# Mutations in a minibinder against L,D-transpeptidase

The target is the L,D-transpeptidase from *Nakamurella flava*.

Target sequence: MRFDPATATSSFTVTAPPVNPNQAGAAAVQASNPCPATAQACVDLTNEQAWLQSGGAVTYGPVAVTSGEAGSRTRTGTFAVFWKDKDHKSSLFNDAPMPNSVFFDGDIAFHQGSLSRQSNGCIHLSWDASAAFFDALSTGSTVTVFGTPPY

Starting binder sequence: QEEEEEKEEKELMKRFKENMRKLMEEADELEAKLKKAGISEEEILKILYETAEKKGDEIIEKLGVKSPKLRKKFRKLRDLWFIAFFFQ

Computed backbone of the complex, before any changes:
């Protein structure tokens, strides 16, 4: 019986750490990073992107986001994560799912949501990005939101 | 036996949620394409909801969900997820 490398490879199950999906964008942010080095998550409303960092070094992203629409703008400033809920349900929308919620400003959180529509104030992330942010951020982690959305 | 039924229901819910996650991302990509094509907001929302409804029902059938109560629960979750995903 011949050894099949594909079969041998498939018998290994290794949980790899999240791979940064945007290494070129990370280099660009790193070259001129406007986010304070103390922030662990950064949201650039102007360019509609967010990233994770440690000591000012980008560790994940930047990734696309959408933020609060006109009339429900996401606030700018520096905030601290105070609550995380992987299977959060929105009380505003009859317990509708908000997967991978990371709350940092009252009712405002990162969560999985549309990247083609502005939110009611939350920061929408793709599924993969929302999981990465959820896993990396803890209660007490700082989030800096800056810029002015183009809408 | 009751414990086994509860475990199977949790597994079906897990699989349904995995499929819904993918469906919502596909719907988001479809919306982006429709916006680029100049389709009105009203027509985009109609197309997206009808697509999510159809594909959500296909997921329920593919998973073999037999309980009428659980099928209704999954359809309700689909509708709520659509609303939160696009509007929250």
């Amino acid at each position: 019986m011949r050894f099949d490398p594909a079969t041998a490879t498939s018998s290994f199950t290794v949980t790899a750490p999240p791979v940064n999906p945007n290494q070129a964008g990370a280099a660009a942010v790193q070259a001129s990073n406007p986010c304070p080095a103390t922030a662990q998550a950064c949201v650039d409303l102007t360019n509609e992107q967010a990233w994770l960092q440690s000591g000012g070094a980008v560790t994940y992203g930047p990734v696309a986001v959408t933020s609060g629409e006109a009339g429900s703008r996401t606030r700018t400033g520096t905030f601290a994560v105070f609550w995380k809920d992987k299977d959060h349900k929105s009380s505003l929308f009859n317990d509708a799912p908000m997967p991978n919620s990371v709350f940092f400003d009252g009712d405002i959180a990162f969560h999985q949501g549309s990247l083609s529509r502005q939110s009611n104030g939350c920061i929408h992330l793709s599924w993969d990005a929302s999981a990465a942010f959820f896993d990396a951020l803890s209660t007490g982690s700082t989030v800096t939101v800056f810029g002015t959305p183009p809408y | 036996q009751e414990e086994e039924e509860e475990k199977e229901e949790k597994e079906l819910m897990k699989r349904f949620k995995e499929n819904m996650r993918k469906l919502m991302e596909e719907a988001d990509e479809l919306e982006a394409k429709l916006k680029k094509a100049g389709i009105s907001e009203e027509e985009i929302l109609k197309i997206l909801y009808e697509t999510a409804e159809k594909k959500g029902d296909e997921i329920i059938e593919k998973l073999g969900v037999k309980s009428p109560k659980l099928r209704k629960k999954f359809r309700k979750l689909r509708d709520l997820w659509f609303i939160a995903f696009f509007f929250q």

All structures and changes in binding described here are computational predictions, untested by experiment.

## Ala84Met + Phe87Tyr

Ala84Met + Phe87Tyr is predicted to diminish binding relative to the starting binder, which serves as the reference until a design improves on it. In the binder's third helix, Met84 reaches beyond target Ala96 to Phe93, Pro97 and Met98, but binder Ile83 loses Phe93. Tyr87 trades packing against target Arg117 for a backbone hydrogen bond with Asn120. The lost packing may outweigh these gains.

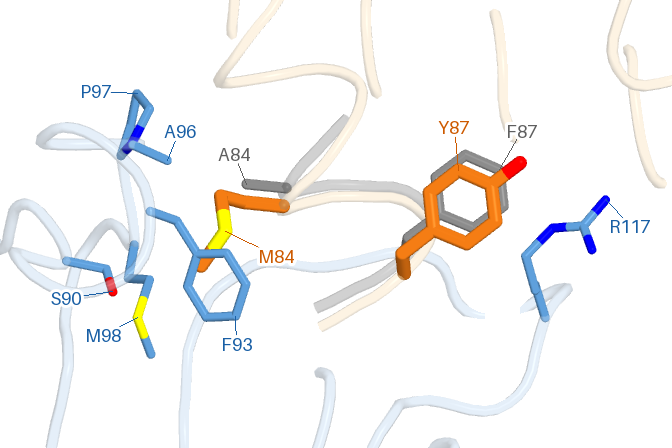
Ala84Met + Phe87Tyr near target Phe93, Ala96 and Arg117, with old side chains gray, new ones orange and target residues blue. Each close-up shows one of several predicted models, with close polar atoms joined by dashes; the text follows the consensus of the predictions, so the two can differ.

## Arg21Phe + Trp81Met

Predicted affinity falls with Arg21Phe + Trp81Met. Phe21, in the binder's first helix, keeps contact with target Trp127 and adds Pro99. In the third helix, the smaller Met81 retains target Pro97 but gives up Pro99, so that proline merely changes partners.

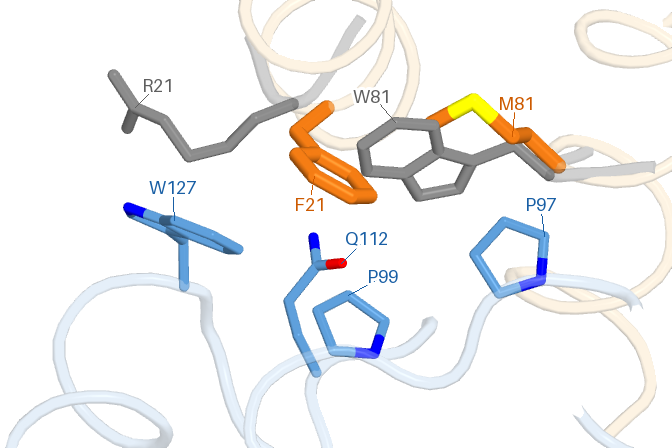
Arg21Phe + Trp81Met beside target Pro97, Pro99 and Trp127.

## Phe86Tyr

Phe86Tyr is predicted to diminish binding sharply. The original third-helix ring lies against target Ser114 and Arg117, whereas the mutant cannot be placed reliably. The site may accommodate an added hydroxyl poorly.

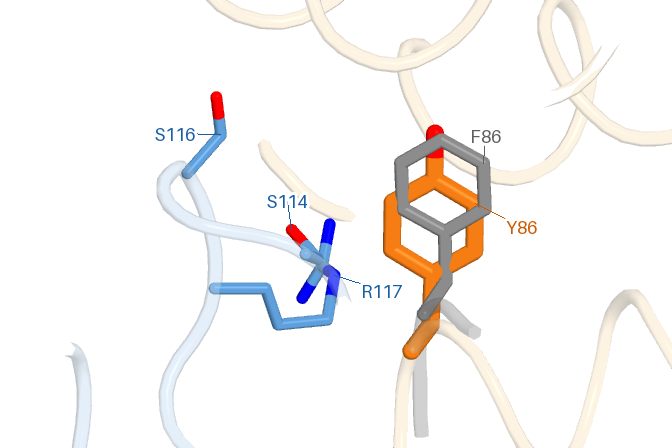
Phe86Tyr with target Ser114, Ser116 and Arg117.

## Arg21Phe + Phe85Tyr

With Arg21Phe + Phe85Tyr, predicted affinity falls steeply. In the reference, binder Arg21 touches target Trp127, while binder Phe85 covers target Gln112, Gly113 and Ser114 and forms a backbone hydrogen bond with that serine. No dependable model of the mutant complex emerges to show which mutation is responsible.

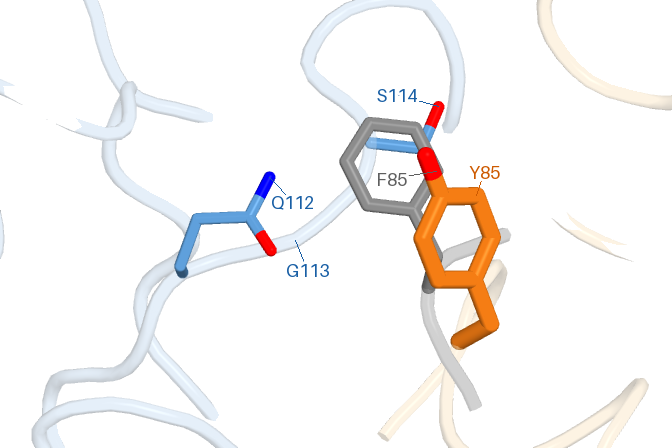
Phe85Tyr alongside target Gln112, Gly113 and Ser114.

## Arg21Phe + Glu42Asp

The pair Arg21Phe + Glu42Asp is predicted to diminish binding. Phe21 rests on target Trp127 as arginine does, and neither acid at second-helix position 42 steadily engages the target. The contacts leave the decline unexplained.

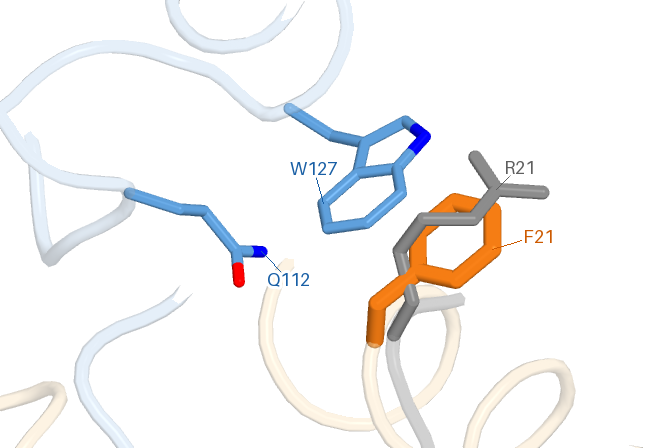
Arg21Phe near target Gln112 and Trp127.

## Arg21Phe + Leu80Ser + Trp81Met

Arg21Phe + Leu80Ser + Trp81Met is predicted to boost binding, and this design becomes the reference. Phe21 spans target Pro97, Pro99 and Trp127, with Met81 also on Pro97. Where binder Leu80 packs against target Ala96, Ser80 instead hydrogen-bonds to Asn94 and the Phe93 backbone. Binder Glu25, Leu77 and Ala84 lose their respective contacts with target Trp127, Pro97 and Ala96.

Because the other two mutations fare poorly as a pair, Leu80Ser makes the difference in this background. A small polar side chain plausibly fits this target loop better than leucine.

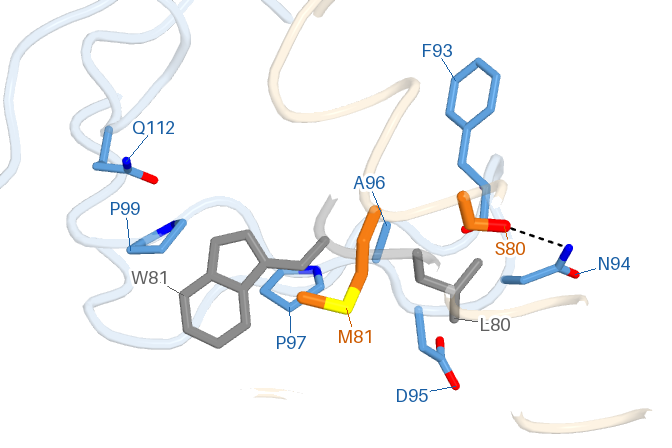
Leu80Ser + Trp81Met along the target loop containing Phe93, Asn94, Ala96 and Pro97.

## Ile83Leu

Predicted affinity rises with Ile83Leu, which is carried forward. Both side chains pack from the third helix onto target Phe93, and binder Ser80 loses its hydrogen bond to target Asn94. Leucine branches farther from the backbone and may suit the helix or the aromatic ring better, though the contacts show no clear gain.

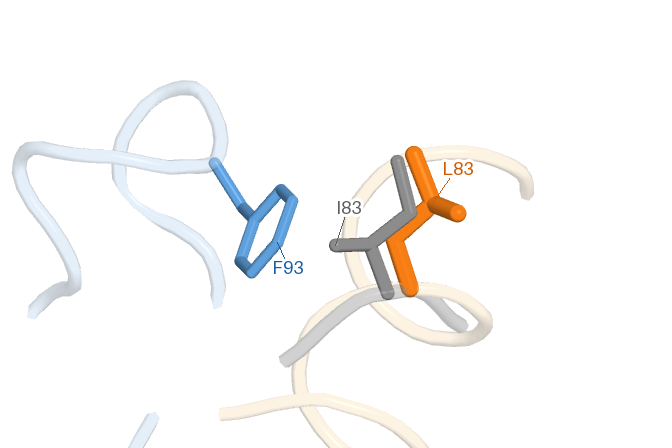
Ile83Leu against target Phe93.

## Phe21Tyr + Glu31Arg + Glu41Asp

Together, Phe21Tyr + Glu31Arg + Glu41Asp are predicted to diminish binding greatly. Tyr21 keeps the same partners, but the salt bridges from binder Glu31 and Glu41 to target Arg117 disappear: Arg31 brings a like charge close, and the shorter Asp41 makes no steady contact. Binder Lys35 also releases the target's Ser116 backbone. Poorer charge pairing is a likely contributor.

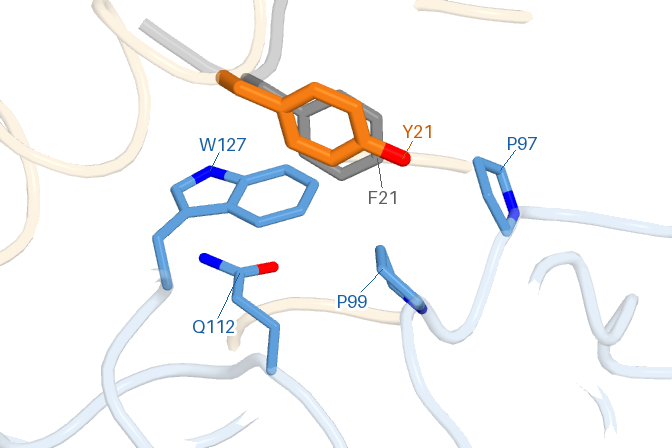
Phe21Tyr among target Pro97, Pro99 and Trp127.

## Glu41Pro + Phe86Tyr

Glu41Pro + Phe86Tyr brings a large fall in predicted affinity. Pro41 only grazes target Arg117, forfeiting the salt bridge. Tyr86 preserves packing on target Ser114 and Arg117, but binder Ser80 loses its hydrogen bond to target Phe93. Since Phe86Tyr is unfavorable alone in the starting binder, proline cannot be singled out.

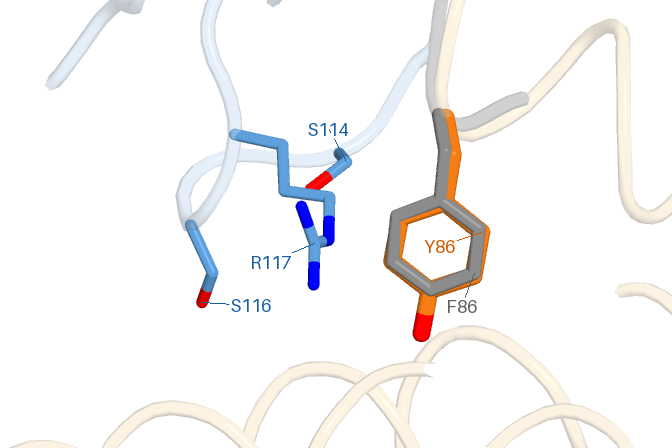
Phe86Tyr beside target Ser114, Ser116 and Arg117.

## Glu31Ala + Lys35Leu

Glu31Ala + Lys35Leu leaves predicted affinity essentially unchanged, and the reference stands. Both first-helix positions lose their hydrogen bonds to target Ser116 and now scarcely reach it, while the salt bridge from position 31 to target Arg117 vanishes. These polar contacts appear dispensable, or the helix-friendly replacements compensate.

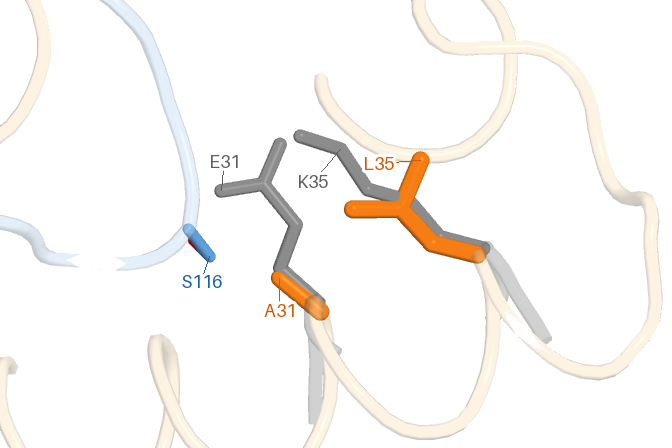
Glu31Ala + Lys35Leu near target Ser116, with the old binder superimposed on the new pose.

## Asp28Gln + Phe87Met

For Asp28Gln + Phe87Met, predicted affinity falls markedly. In the reference, first-helix Asp28 hydrogen-bonds to target Ser114 and Ser116 and to the backbone of Leu115 and Ser116. Binder Phe87 lies on target Arg117 and makes a backbone hydrogen bond with Asn120. The mutant's placement is uncertain, but a longer, neutral glutamine probably cannot reproduce the aspartate's network.

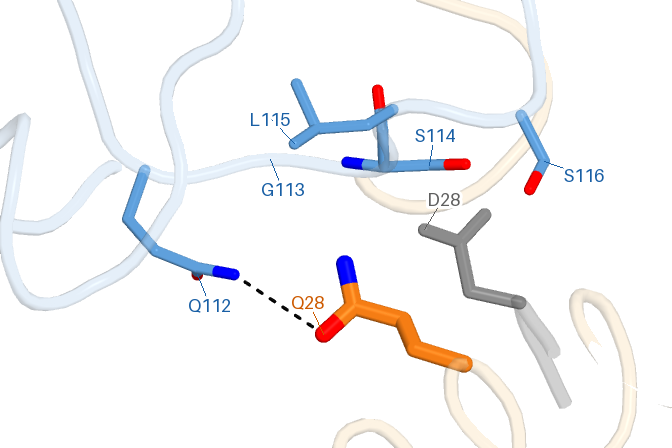
Asp28Gln at the target segment from Gln112 to Ser116.

## Phe21Ile + Glu41Asn

Phe21Ile + Glu41Asn is predicted to diminish binding substantially. Ile21 holds target Trp127 but misses Pro97 and Pro99, and Asn41 offers target Arg117 a hydrogen bond in place of a salt bridge. The loss of aromatic reach, negative charge or both may be responsible.

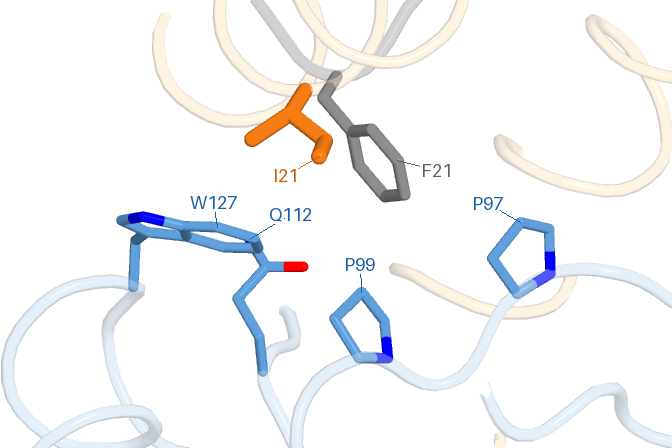
Phe21Ile with target Pro97, Pro99 and Trp127.

## Glu31Met + Asp57Glu + Ser80Leu

Under Glu31Met + Asp57Glu + Ser80Leu, predicted affinity falls far below the reference. Met31 retains only packing on target Ser116, and position 57 stays off the interface. Leu80 returns to target Ala96, abandoning the Phe93 hydrogen bond. Binder Ala84 and Phe87 lose target Phe93 and Asn120, respectively, although binder Glu25, Asp28 and Glu41 gain contacts. Given the earlier tolerance of Ala31, restored bulk at position 80 is the likelier cause.

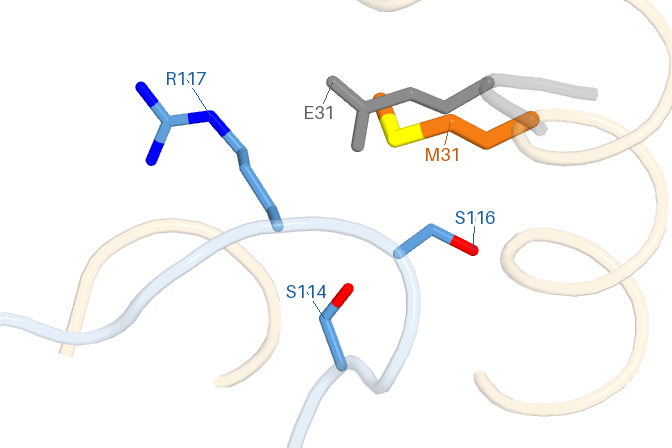
Glu31Met near target Ser114, Ser116 and Arg117.

## Asp79Val + Phe85Tyr

Asp79Val + Phe85Tyr is predicted to boost binding, and both mutations enter the reference. Third-helix position 79 has no steady target contact before or after, and Tyr85 keeps phenylalanine's interactions with target Gln112, Gly113 and Ser114. Elsewhere, binder Phe21 gains target Gln112 and binder Leu77 gains target Ala96, suggesting a subtle adjustment of fit. Neither mutation is isolated, and the earlier poor result with Tyr85 suggests that its surroundings matter.

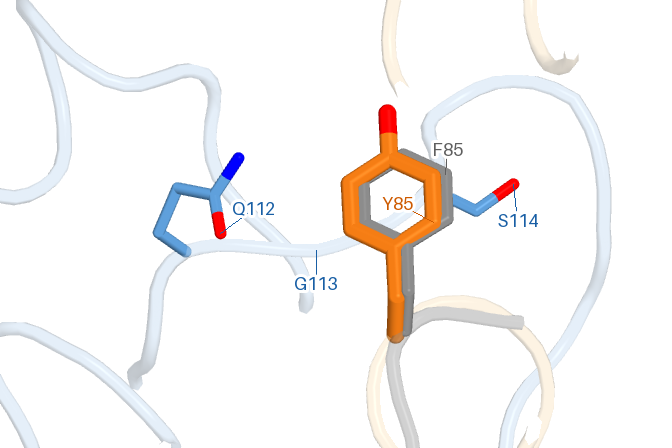
Phe85Tyr against target Gln112, Gly113 and Ser114.

## Lys17Glu + Phe87Leu

Predicted affinity falls with Lys17Glu + Phe87Leu. First-helix Glu17 turns a like-charge approach to target Lys89 into a salt bridge but gives up Pro97. Leu87 keeps its backbone bond to target Asn120 yet leaves Arg117, which binder Leu45 now touches. Binder Asp28, Leu77 and Gln88 also shed contacts. Better charge pairing apparently fails to offset these losses.

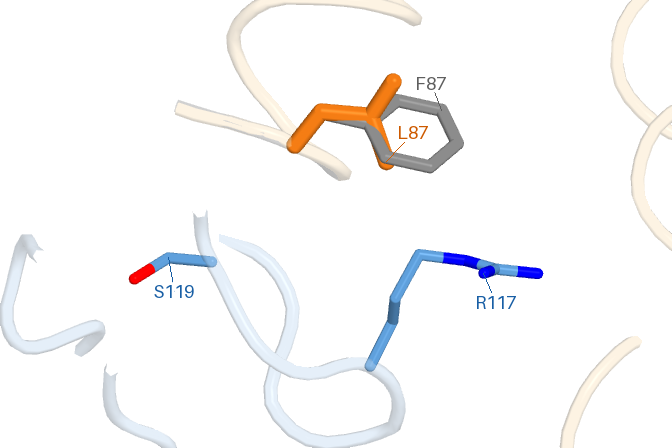
Phe87Leu beside target Arg117 and Ser119.

## Asp28Leu

On its own, Asp28Leu is predicted to diminish binding severely. Leucine's side chain cannot make aspartate's hydrogen bonds to target Ser114, Leu115 and Ser116. Although no reliable bound structure results, this supports a need for a polar anchor here.

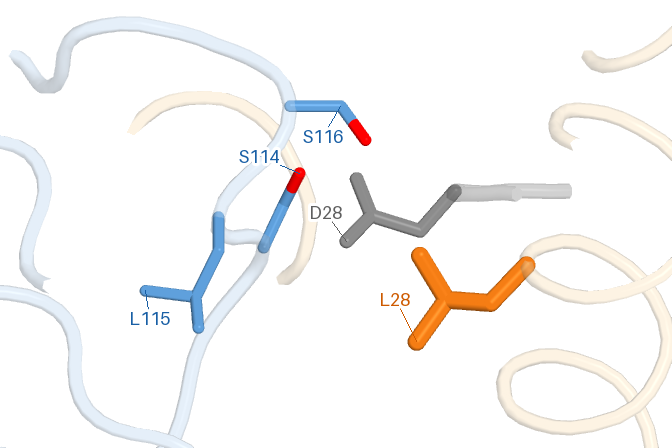
Asp28Leu facing target Ser114, Leu115 and Ser116.

## Ser80Trp + Phe86Tyr

A steep fall in predicted affinity accompanies Ser80Trp + Phe86Tyr. In the reference, Ser80 now packs against target Phe93, and binder Phe86 against target Ser114 and Arg117. The mutant's contacts are unresolved, but tryptophan may crowd the loop, and Tyr86 has already fared poorly alone.

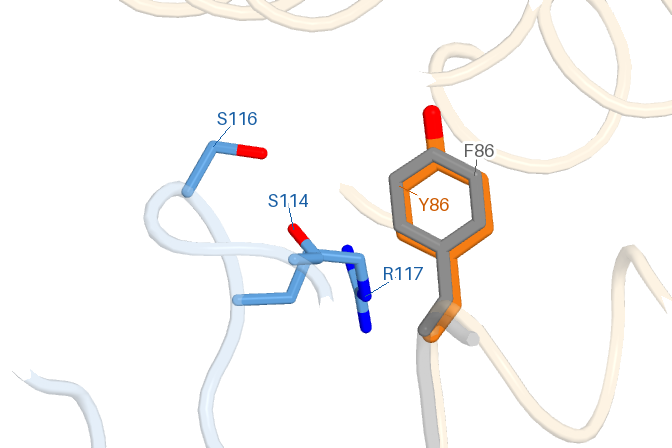
Phe86Tyr near target Ser114, Ser116 and Arg117.

## Ser80Ile

With Ser80Ile, predicted affinity falls sharply. A branched hydrophobic group replaces the serine beside target Phe93, and the complex can no longer be modelled with confidence. Like the leucine and tryptophan designs, this points to a preference for a small polar residue.

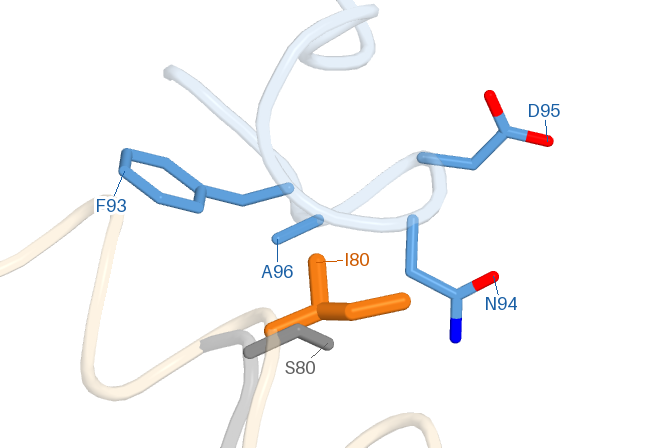
Ser80Ile overlaid on the earlier design's pose, beside target Phe93, Asn94, Asp95 and Ala96.

## Tyr85Ser

Tyr85Ser is predicted to diminish binding greatly. Serine keeps a hydroxyl but removes the ring that covers target Gln112, Gly113 and Ser114, and the binder finds no convincing placement. The aromatic surface therefore seems to be the important feature.

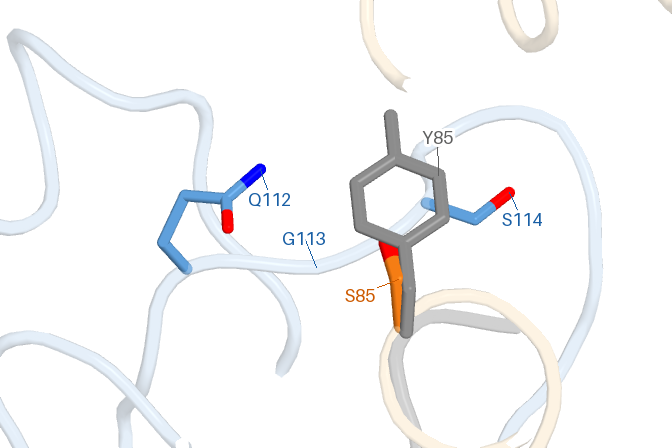
Tyr85Ser with target Gln112, Gly113 and Ser114.

## The resulting design and the target's preferences

The best design carries Arg21Phe + Asp79Val + Leu80Ser + Trp81Met + Ile83Leu + Phe85Tyr. Its predicted affinity is far above that of the starting binder, and its interface is confidently modelled.

Final binder sequence: QEEEEEKEEKELMKRFKENMFKLMEEADELEAKLKKAGISEEEILKILYETAEKKGDEIIEKLGVKSPKLRKKFRKLRVSMFLAYFFQ

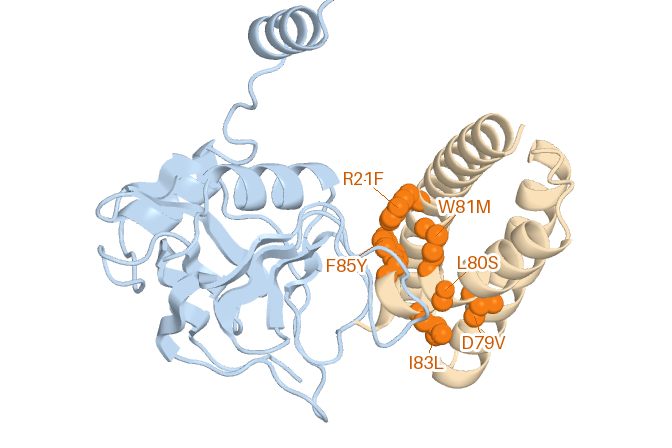
The final complex, with the target pale blue, the binder pale orange and mutated side chains as orange spheres.

Around the target loop from Gly113 to Asn120, the predictions favor a binder with a hydrogen-bonding aspartate at position 28, an aromatic ring at 85 and phenylalanine at 86. Phenylalanine at 87 and glutamate at 41 also appear to suit target Arg117, although that evidence comes from combined mutations. Against target Phe93, the preferred binder residues are a small polar serine at 80 and leucine at 83. Alongside these, binder Phe21 bridges target Pro97, Pro99 and Trp127, while binder positions 31 and 35 tolerate alanine and leucine.

The predictions argue against bulk at position 80, tyrosine at 86, removal of the ring at 85, replacement of binder Asp28 and, less certainly, added positive charge beside target Arg117.